A patch of protein surface that mixes oily and charged side chains sets a binder two tasks: bury the hydrocarbon, and find partners for the polar groups that lose their water along the way. The site here, on a GGDEF domain-containing protein from Lonsdalea populi, is such a patch, with isoleucines lying among arginines, lysines and exposed loop backbone.

The target sequence: HWRLSSEAHTDPLTGLLNRRGLQEGLEMVMLEKKSVSVVVIDIDNFKKVNDTYGHDIGDEVIRQLGQQIRSNARKMDIMCRTGGEEFLMLLPGTDIHIASIIAERLRKSVERMIFPMCRHITVSLGVTSFTPKQCPLDMAVKTADNALYKAKNTGRNRVVVEYIAGGSIAPL

The starting design, an 82-residue minibinder: MKKKSKKEKKEFKKLIKEIIEDFKEYMEKLAKKNGGKGKSYDIEELIEDFIKFLKDEGFDPDNIDFDDLLDALIEFLQKLIK

Backbone model:
Amino acid sequence: HWRLSSEAHTDPLTGLLNRRGLQEGLEMVMLEKKSVSVVVIDIDNFKKVNDTYGHDIGDEVIRQLGQQIRSNARKMDIMCRTGGEEFLMLLPGTDIHIASIIAERLRKSVERMIFPMCRHITVSLGVTSFTPKQCPLDMAVKTADNALYKAKNTGRNRVVVEYIAGGSIAPL
Amino acid sequence: MKKKSKKEKKEFKKLIKEIIEDFKEYMEKLAKKNGGKGKSYDIEELIEDFIKFLKDEGFDPDNIDFDDLLDALIEFLQKLIK
């Protein structure tokens, strides 16, 4: 019974959940009766940051992004570093419009920051919402990933929103 | 329940205002996309309405923690979207 360490469930660089911590947090999220929003986040041109300034600067960018994500989230929200430059937020009880506002707020916050050496970093974000009883998480994450892909291919430094096909969440 | 410092109260007020401003901007953009038929929002009125909402929900605006504040703000703004 040795899995009580927070380091086994958190990313040491950012203090956000790692993928294992994400899996344990999903049980609470999947009990949500209302919408759960998914925000996937990727650092724009991060390979170039590492190639130009070294991994220490890249790590500092990641650390500061983790702080920005935490500053825009509630304790009940799931905030995860899913990959080297990729992050995920799950926002229980939050519809797609409010999630879009939160995502855009995060994008603007990162855009305004001055990072050591590399100065300006941006992020691209994909947003969707699902109702856990009507849609599996995998579909929601893939929908948000598709939105993120569009954000990156239409100019980066932007939020793209995708609605789940046949979902109950309608545009205003 | 620990009372907020003066600095923390100022930071909370700034956060509330910024999110409400972002909400207004988002709703205005959405209205343009849908043919310009949207509600007009007054920032100061929304802040006052949110403070009333907090009190109606049983929160003391001077003692609410960050998680409860953000959660209440999200709920408040979602009720404005119809």
């Amino acid at each position: 019974h040795w899995r009580l360490s927070s380091e086994a469930h958190t990313d040491p660089l950012t203090g956000l959940l790692n993928r294992r911590g994400l899996q344990e947090g999903l049980e609470m999220v999947m009990l949500e009766k209302k919408s759960v929003s998914v925000v996937v986040i990727d650092i724009d041109n991060f390979k170039k940051v590492n190639d130009t300034y070294g991994h220490d600067i890249g790590d500092e960018v990641i650390r500061q992004l983790g702080q920005q994500i935490r500053s825009n989230a509630r304790k009940m929200d799931i905030m995860c570093r899913t990959g080297g430059e990729e992050f995920l937020m799950l926002l229980p009880g939050t519809d797609i419009h409010i999630a879009s506002i939160i995502a855009e707020r995060l994008r603007k916050s990162v855009e305004r920051m001055i990072f050591p050496m590399c100065r300006h970093i941006t992020v691209s974000l994909g947003v969707t919402s699902f109702t856990p009883k009507q849609c599996p998480l995998d579909m929601a994450v893939k929908t948000a990933d598709n939105a993120l892909y569009k954000a990156k291919n239409t100019g980066r430094n932007r939020v793209v929103v995708e609605y789940i096909a046949g979902g109950s969440i309608a545009p205003l | 329940m620990k009372k907020k410092s003066k600095k923390e109260k100022k930071e909370f007020k700034k956060l509330i205002k910024e999110i409400i401003e972002d909400f207004k901007e988002y709703m205005e953009k959405l209205a343009k996309k849908n043919g310009g038929k949207g509600k007009s929002y007054d920032i100061e009125e929304l802040i006052e309405d949110f403070i009333k909402f907090l009190k109606d929900e049983g929160f003391d605006p001077d003692n609410i923690d960050f998680d409860d504040l953000l959660d209440a703000l999200i709920e408040f703004l979602q009720k404005l979207i119809k």

The binder's first helix lies against the target helix carrying His97, Ile98, Ile101, Arg105 and Lys108. Its third helix also meets His97 and Ile98, along with the loops around Arg74 and Asp95. Each round makes one substitution in the parent sequence, meaning the best design so far. All structures and outcomes here come from computer prediction, not laboratory measurement.

## Round 1: Q78E

What happens when the binder's Gln78, in the third helix, becomes an acid? Q78E is predicted to be highly damaging. Glutamine hydrogen-bonds to the target backbone at Gly93 and Asp95 and rests against Asp95 and Ile98. Glutamate keeps the Asp95 backbone bond and the Ile98 contact, but loses Gly93 and puts a negative charge beside Asp95. Repulsion and the missing amide donor probably both contribute.

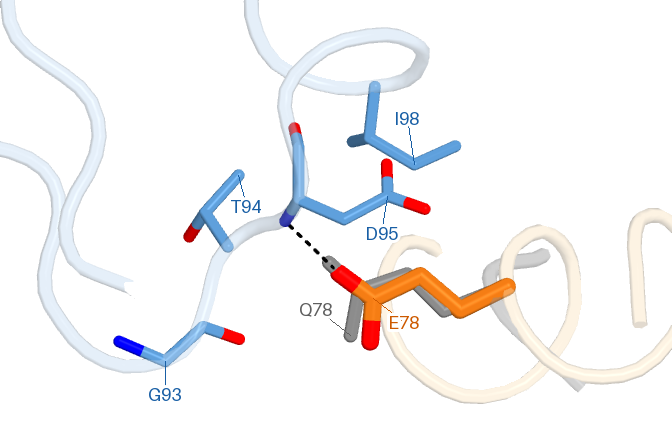
Q78E beside target Gly93, Thr94, Asp95 and Ile98, with the old side chain gray, the new one orange and target residues blue. Each close-up shows one of several predicted models, with close polar atoms joined by dashes; a bond that most other predictions lack is treated as absent in the text.

## Round 2: E18S

How does serine compare with the binder's Glu18, in the first helix? The E18S design is predicted to bind better, and it becomes the parent sequence. Glutamate forms a salt bridge with the target's Arg105, whereas serine hydrogen-bonds to it through both side chain and backbone. The binder's Asp22, already paired with that arginine, now also packs against it. A small residue seems to let Arg105 settle closer to the helix.

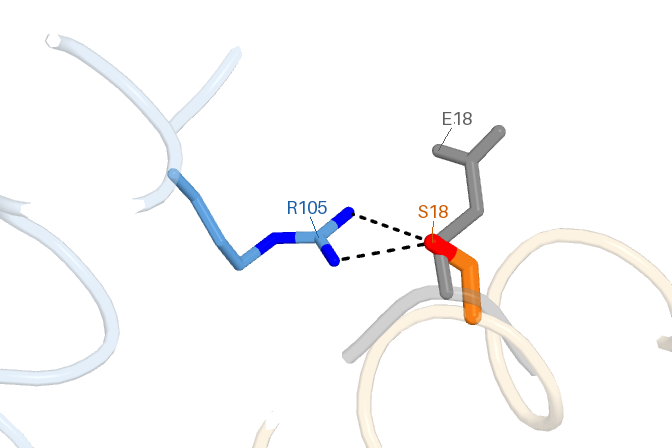
E18S with target Arg105.

## Round 3: Y26E

Can glutamate stand in for the binder's Tyr26, further along the first helix? With Y26E, predicted binding is far worse. Tyrosine hydrogen-bonds to the target's His97 and lies against His97, Ser100 and Ile101. Glutamate retains only the Ile101 contact, likely a poor replacement for a broad ring with a polar tip.

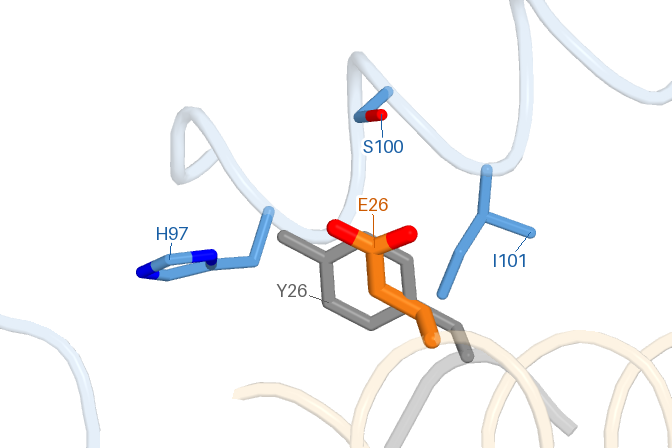
Y26E with target His97, Ser100 and Ile101.

## Round 4: Y26F

What about phenylalanine at the same position? Y26F is also predicted to be severely damaging. The ring still meets the target's His97 and Ile101, but the hydrogen bond and the Ser100 contact disappear. Since only the hydroxyl has been removed, it appears to be central to what tyrosine does here.

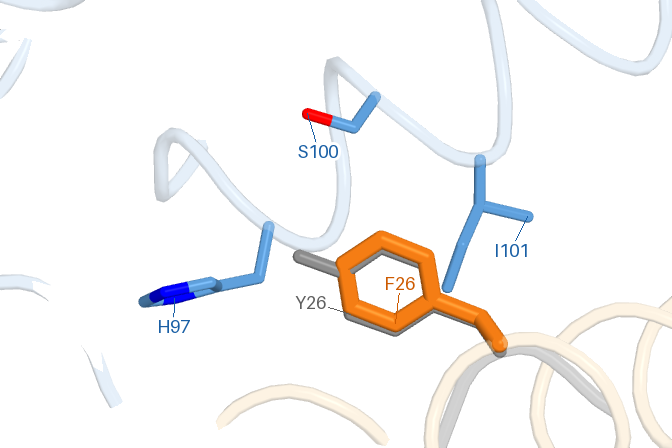
Y26F with target His97, Ser100 and Ile101.

## Round 5: L77A

Does it matter if Leu77, in the binder's third helix, shrinks to alanine? L77A is predicted to bind much worse. Leucine only grazes the target's Ile98, yet the variant cannot be placed on the target with confidence. So slight a contact does not explain the loss; leucine may instead support the binder's own helix packing.

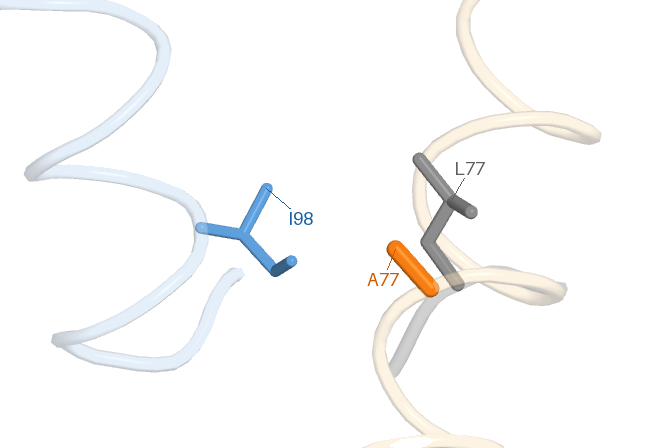
L77A with target Ile98.

## Round 6: F23Q

How does the first helix respond to glutamine in place of Phe23? The predicted damage from F23Q is large. Phenylalanine sits against the target's Ile101, and with glutamine no reliable arrangement of the complex emerges. A polar amide plausibly leaves a gap in the hydrophobic center of the interface, in the binder's core, or in both.

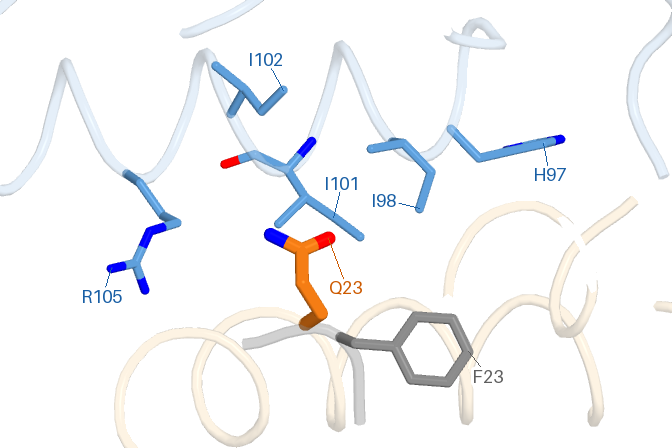
F23Q laid onto the parent sequence's pose, with target His97, Ile98, Ile101, Ile102 and Arg105.

## Round 7: D71E

What does an extra methylene do to Asp71, in the binder's third helix? D71E is predicted to bind worse. Aspartate forms a salt bridge with the target's Arg74. Glutamate still touches Arg74 and reaches Met76, but the bridge is gone, suggesting that the longer chain carries the same charge to a less useful spot.

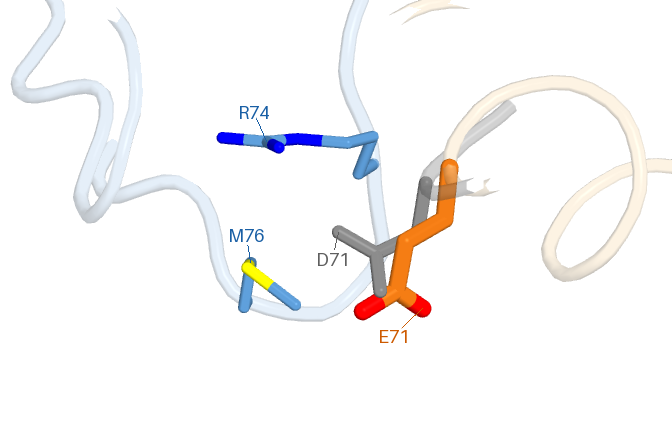
D71E with target Arg74 and Met76.

## Round 8: L77V

How does valine fare at binder position 77? L77V is predicted to be very damaging. Valine actually makes fuller contact with the target's Ile98 than leucine does, and the binder's Met27 picks up target Leu172. However, binder residues Ile19, Ile74 and Gln78 lose their links to Arg105, Arg74 and Gly93, respectively. Together with the alanine result, these scattered losses suggest that leucine holds the binding face in shape.

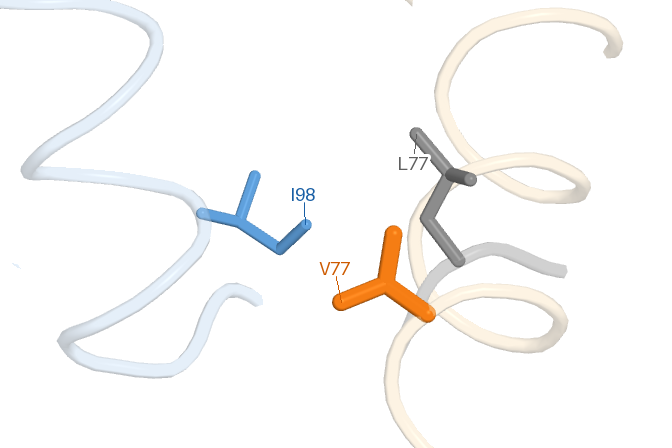
L77V with target Ile98.

## Round 9: F66Y

What follows from adding a hydroxyl to the binder's Phe66? F66Y is predicted to be tolerated, with little change, and is not carried forward. Phenylalanine, in the third helix, brushes the target's Ser71 and Ala73, while tyrosine hydrogen-bonds to the Ser71 backbone. At this edge, the new bond may merely replace one with water.

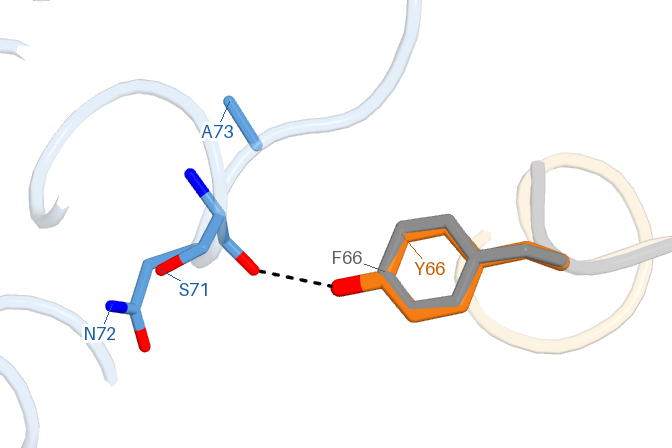
F66Y with target Ser71, Asn72 and Ala73.

## Round 10: I81S

Can serine replace Ile81, at the end of the binder's third helix? The model predicts worse binding for I81S. Isoleucine covers the target's His97 and Ile98, while serine leaves both and makes only glancing contact with Asp95. It is probably too small to fill the space.

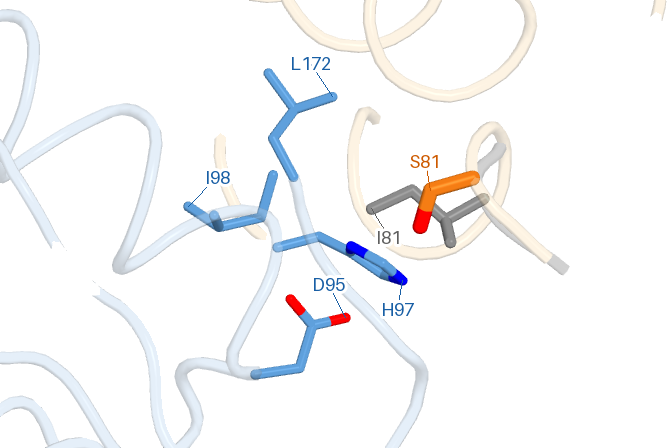
I81S with target Asp95, His97, Ile98 and Leu172.

## Round 11: I81T

And threonine at that position? I81T is predicted to bind about as well as the parent sequence, which stays unchanged. Threonine gives up the target's Ile98 but keeps His97 and adds a hydrogen bond to Asp95. Branched like isoleucine, it apparently preserves packing that serine cannot, with the new bond perhaps making up the difference.

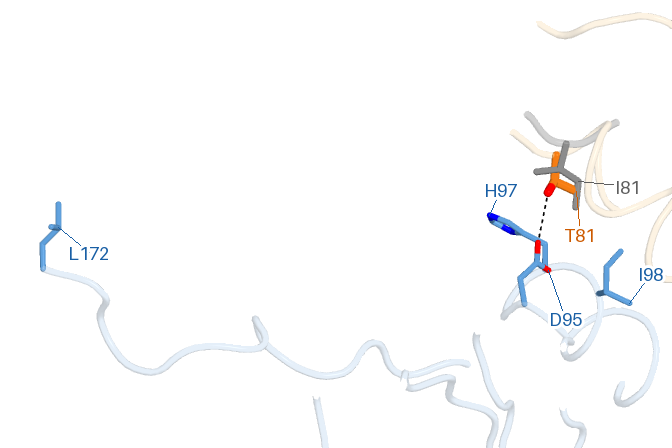
I81T with target Asp95, His97, Ile98 and Leu172.

## Round 12: L70K

What if Leu70, in the binder's third helix, becomes lysine? L70K is predicted to be damaging. Leucine nestles against the target's Ala73 and Arg74. Lysine trades that for hydrogen bonds to the backbone of Ser71 and Ala73, and the binder's Asp67 loses its bond to the Lys75 backbone. The new polar contacts seem not to repay these losses, and a positive charge may be unwelcome beside this basic loop.

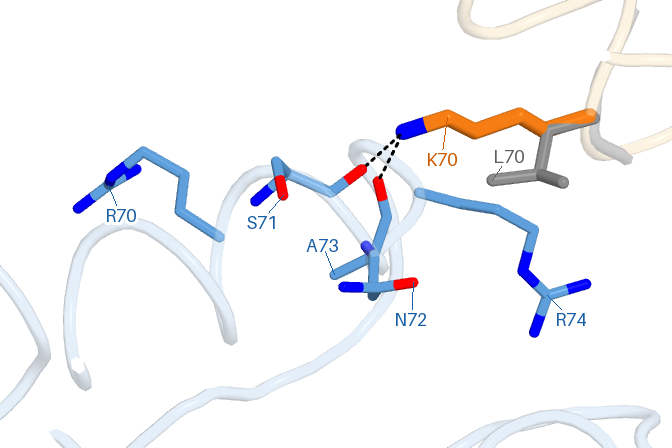
L70K with target Arg70, Ser71, Asn72, Ala73 and Arg74.

## Round 13: L30E

What is the effect of an acid in place of Leu30, in the binder's first helix? Predicted binding is essentially unchanged by L30E, so the parent sequence keeps leucine. Both side chains touch Leu172, the target's terminal residue, and in the variant the binder's Met27 does too. This peripheral contact appears to demand little of the side chain.

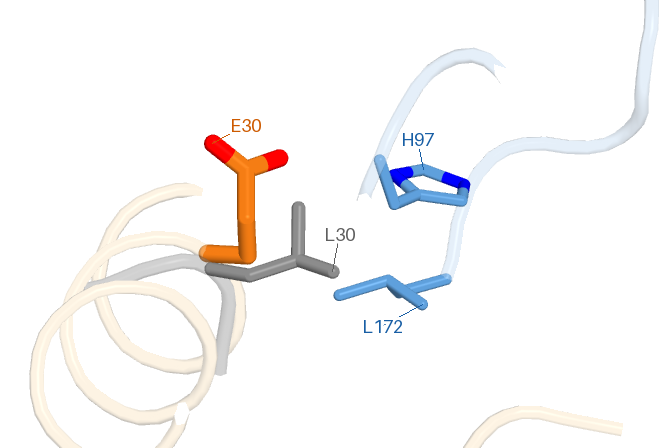
L30E with target His97 and Leu172.

## Round 14: S18Y

How does tyrosine compare with the binder's Ser18? S18Y is predicted to bind far worse. Serine's hydrogen bonds to the target's Arg105 give way to a faint contact, and the binder's Asp22 no longer packs against the arginine. Serine outperforms both glutamate and tyrosine, consistent with Arg105 needing room and a nearby hydrogen-bond partner.

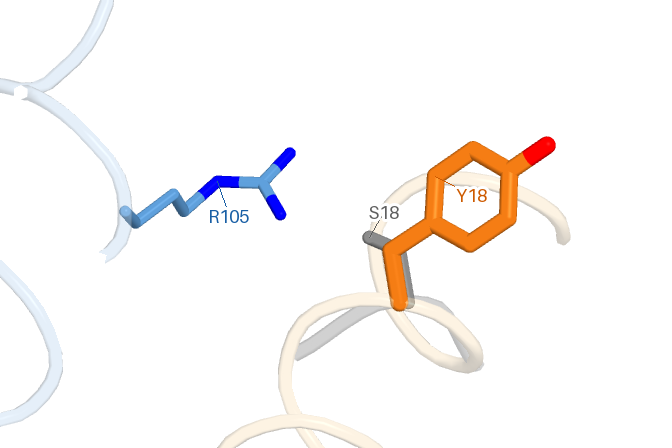
S18Y with target Arg105.

## Round 15: I19F

What does an aromatic ring do in place of Ile19, in the binder's first helix? I19F is predicted to be advantageous and joins E18S in the parent sequence. Isoleucine touches only the target's Arg105, while phenylalanine keeps that contact and extends to Ile101 and Ile102. The ring likely buries hydrophobic surface that the shorter side chain leaves uncovered.

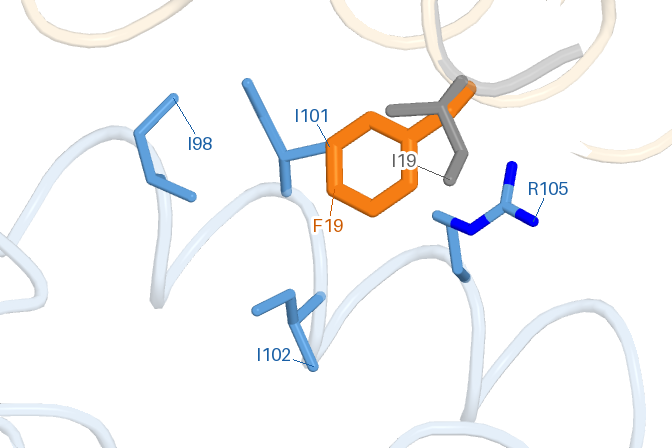
I19F with target Ile98, Ile101, Ile102 and Arg105.

## Round 16: F50Y

Does swapping Phe50 for tyrosine in the binder's second helix make a difference? F50Y is predicted to be tolerated, without a clear gain, and is not kept. Neither ring makes consistent contact with the target, and the binder seems to accommodate the hydroxyl.

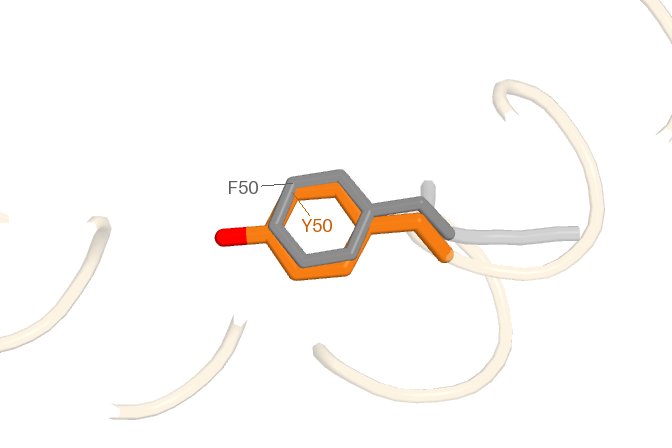
F50Y, with no target residue close enough to be drawn.

## Round 17: D22W

What happens when tryptophan replaces Asp22, in the binder's first helix? D22W is predicted to be strongly damaging. Aspartate forms salt bridges with the target's Arg105 and Lys108. Tryptophan lies against both, and against Glu104, but cannot pair with their charges. The binder's Ser18 also loses its hydrogen bonds to Arg105, and Glu25 its bridge to Lys108, so the bulky ring appears to upset the whole polar network.

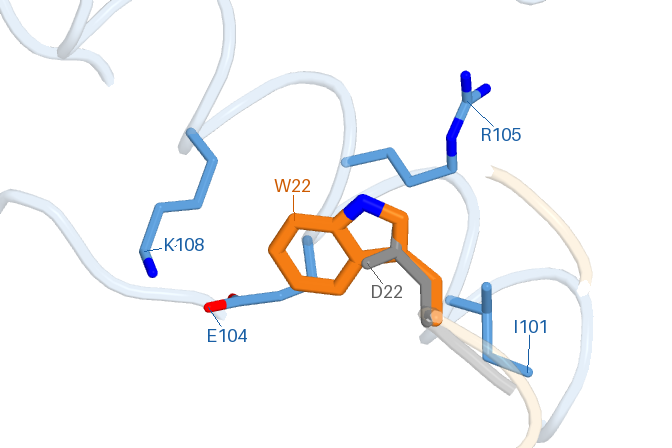
D22W with target Ile101, Glu104, Arg105 and Lys108.

## What this target wants

The best design carries E18S and I19F. It is predicted to bind far better than the starting design, with a confidently modelled interface.

Its sequence: MKKKSKKEKKEFKKLIKSFIEDFKEYMEKLAKKNGGKGKSYDIEELIEDFIKFLKDEGFDPDNIDFDDLLDALIEFLQKLIK

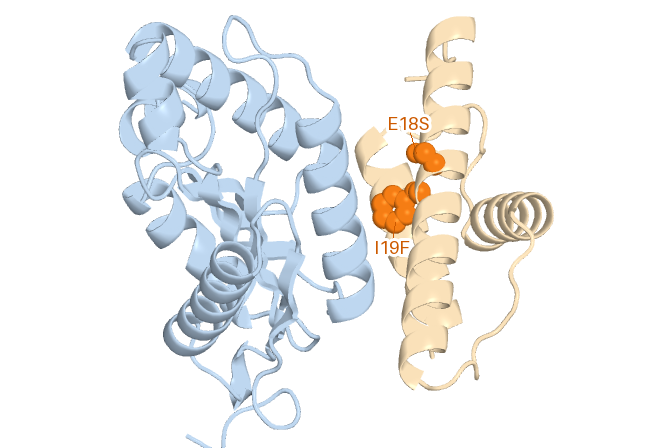
The whole final complex, with the target pale blue, the binder pale orange and the side chains that differ from the start as orange spheres.

Over the target's isoleucines, the predictions favor large hydrophobic side chains: the binder's Phe19 and Phe23, with full-length Leu77 probably supporting them. Binder position 81 accepts a branched residue, isoleucine or threonine, and Leu70 does better than lysine against the target's Ala73 and Arg74.

Around that center, the predictions favor precisely fitted polar groups. The binder's small Ser18 and acidic Asp22 hold the target's Arg105, while Asp22 and the untested Glu25 pair with Lys108. Binder Tyr26 needs its hydroxyl for His97, Asp71 its short reach for Arg74, and Gln78 its neutral amide for the loop at Gly93 and Asp95. Binder positions 30, 50 and 66 tolerate the substitutions tried.

The changes to avoid, on these predictions, are bulky rings at binder positions 18 and 22, an acid beside the target's Asp95, a smaller residue at binder position 77, and polar replacements for the binder's Phe23 or Leu70.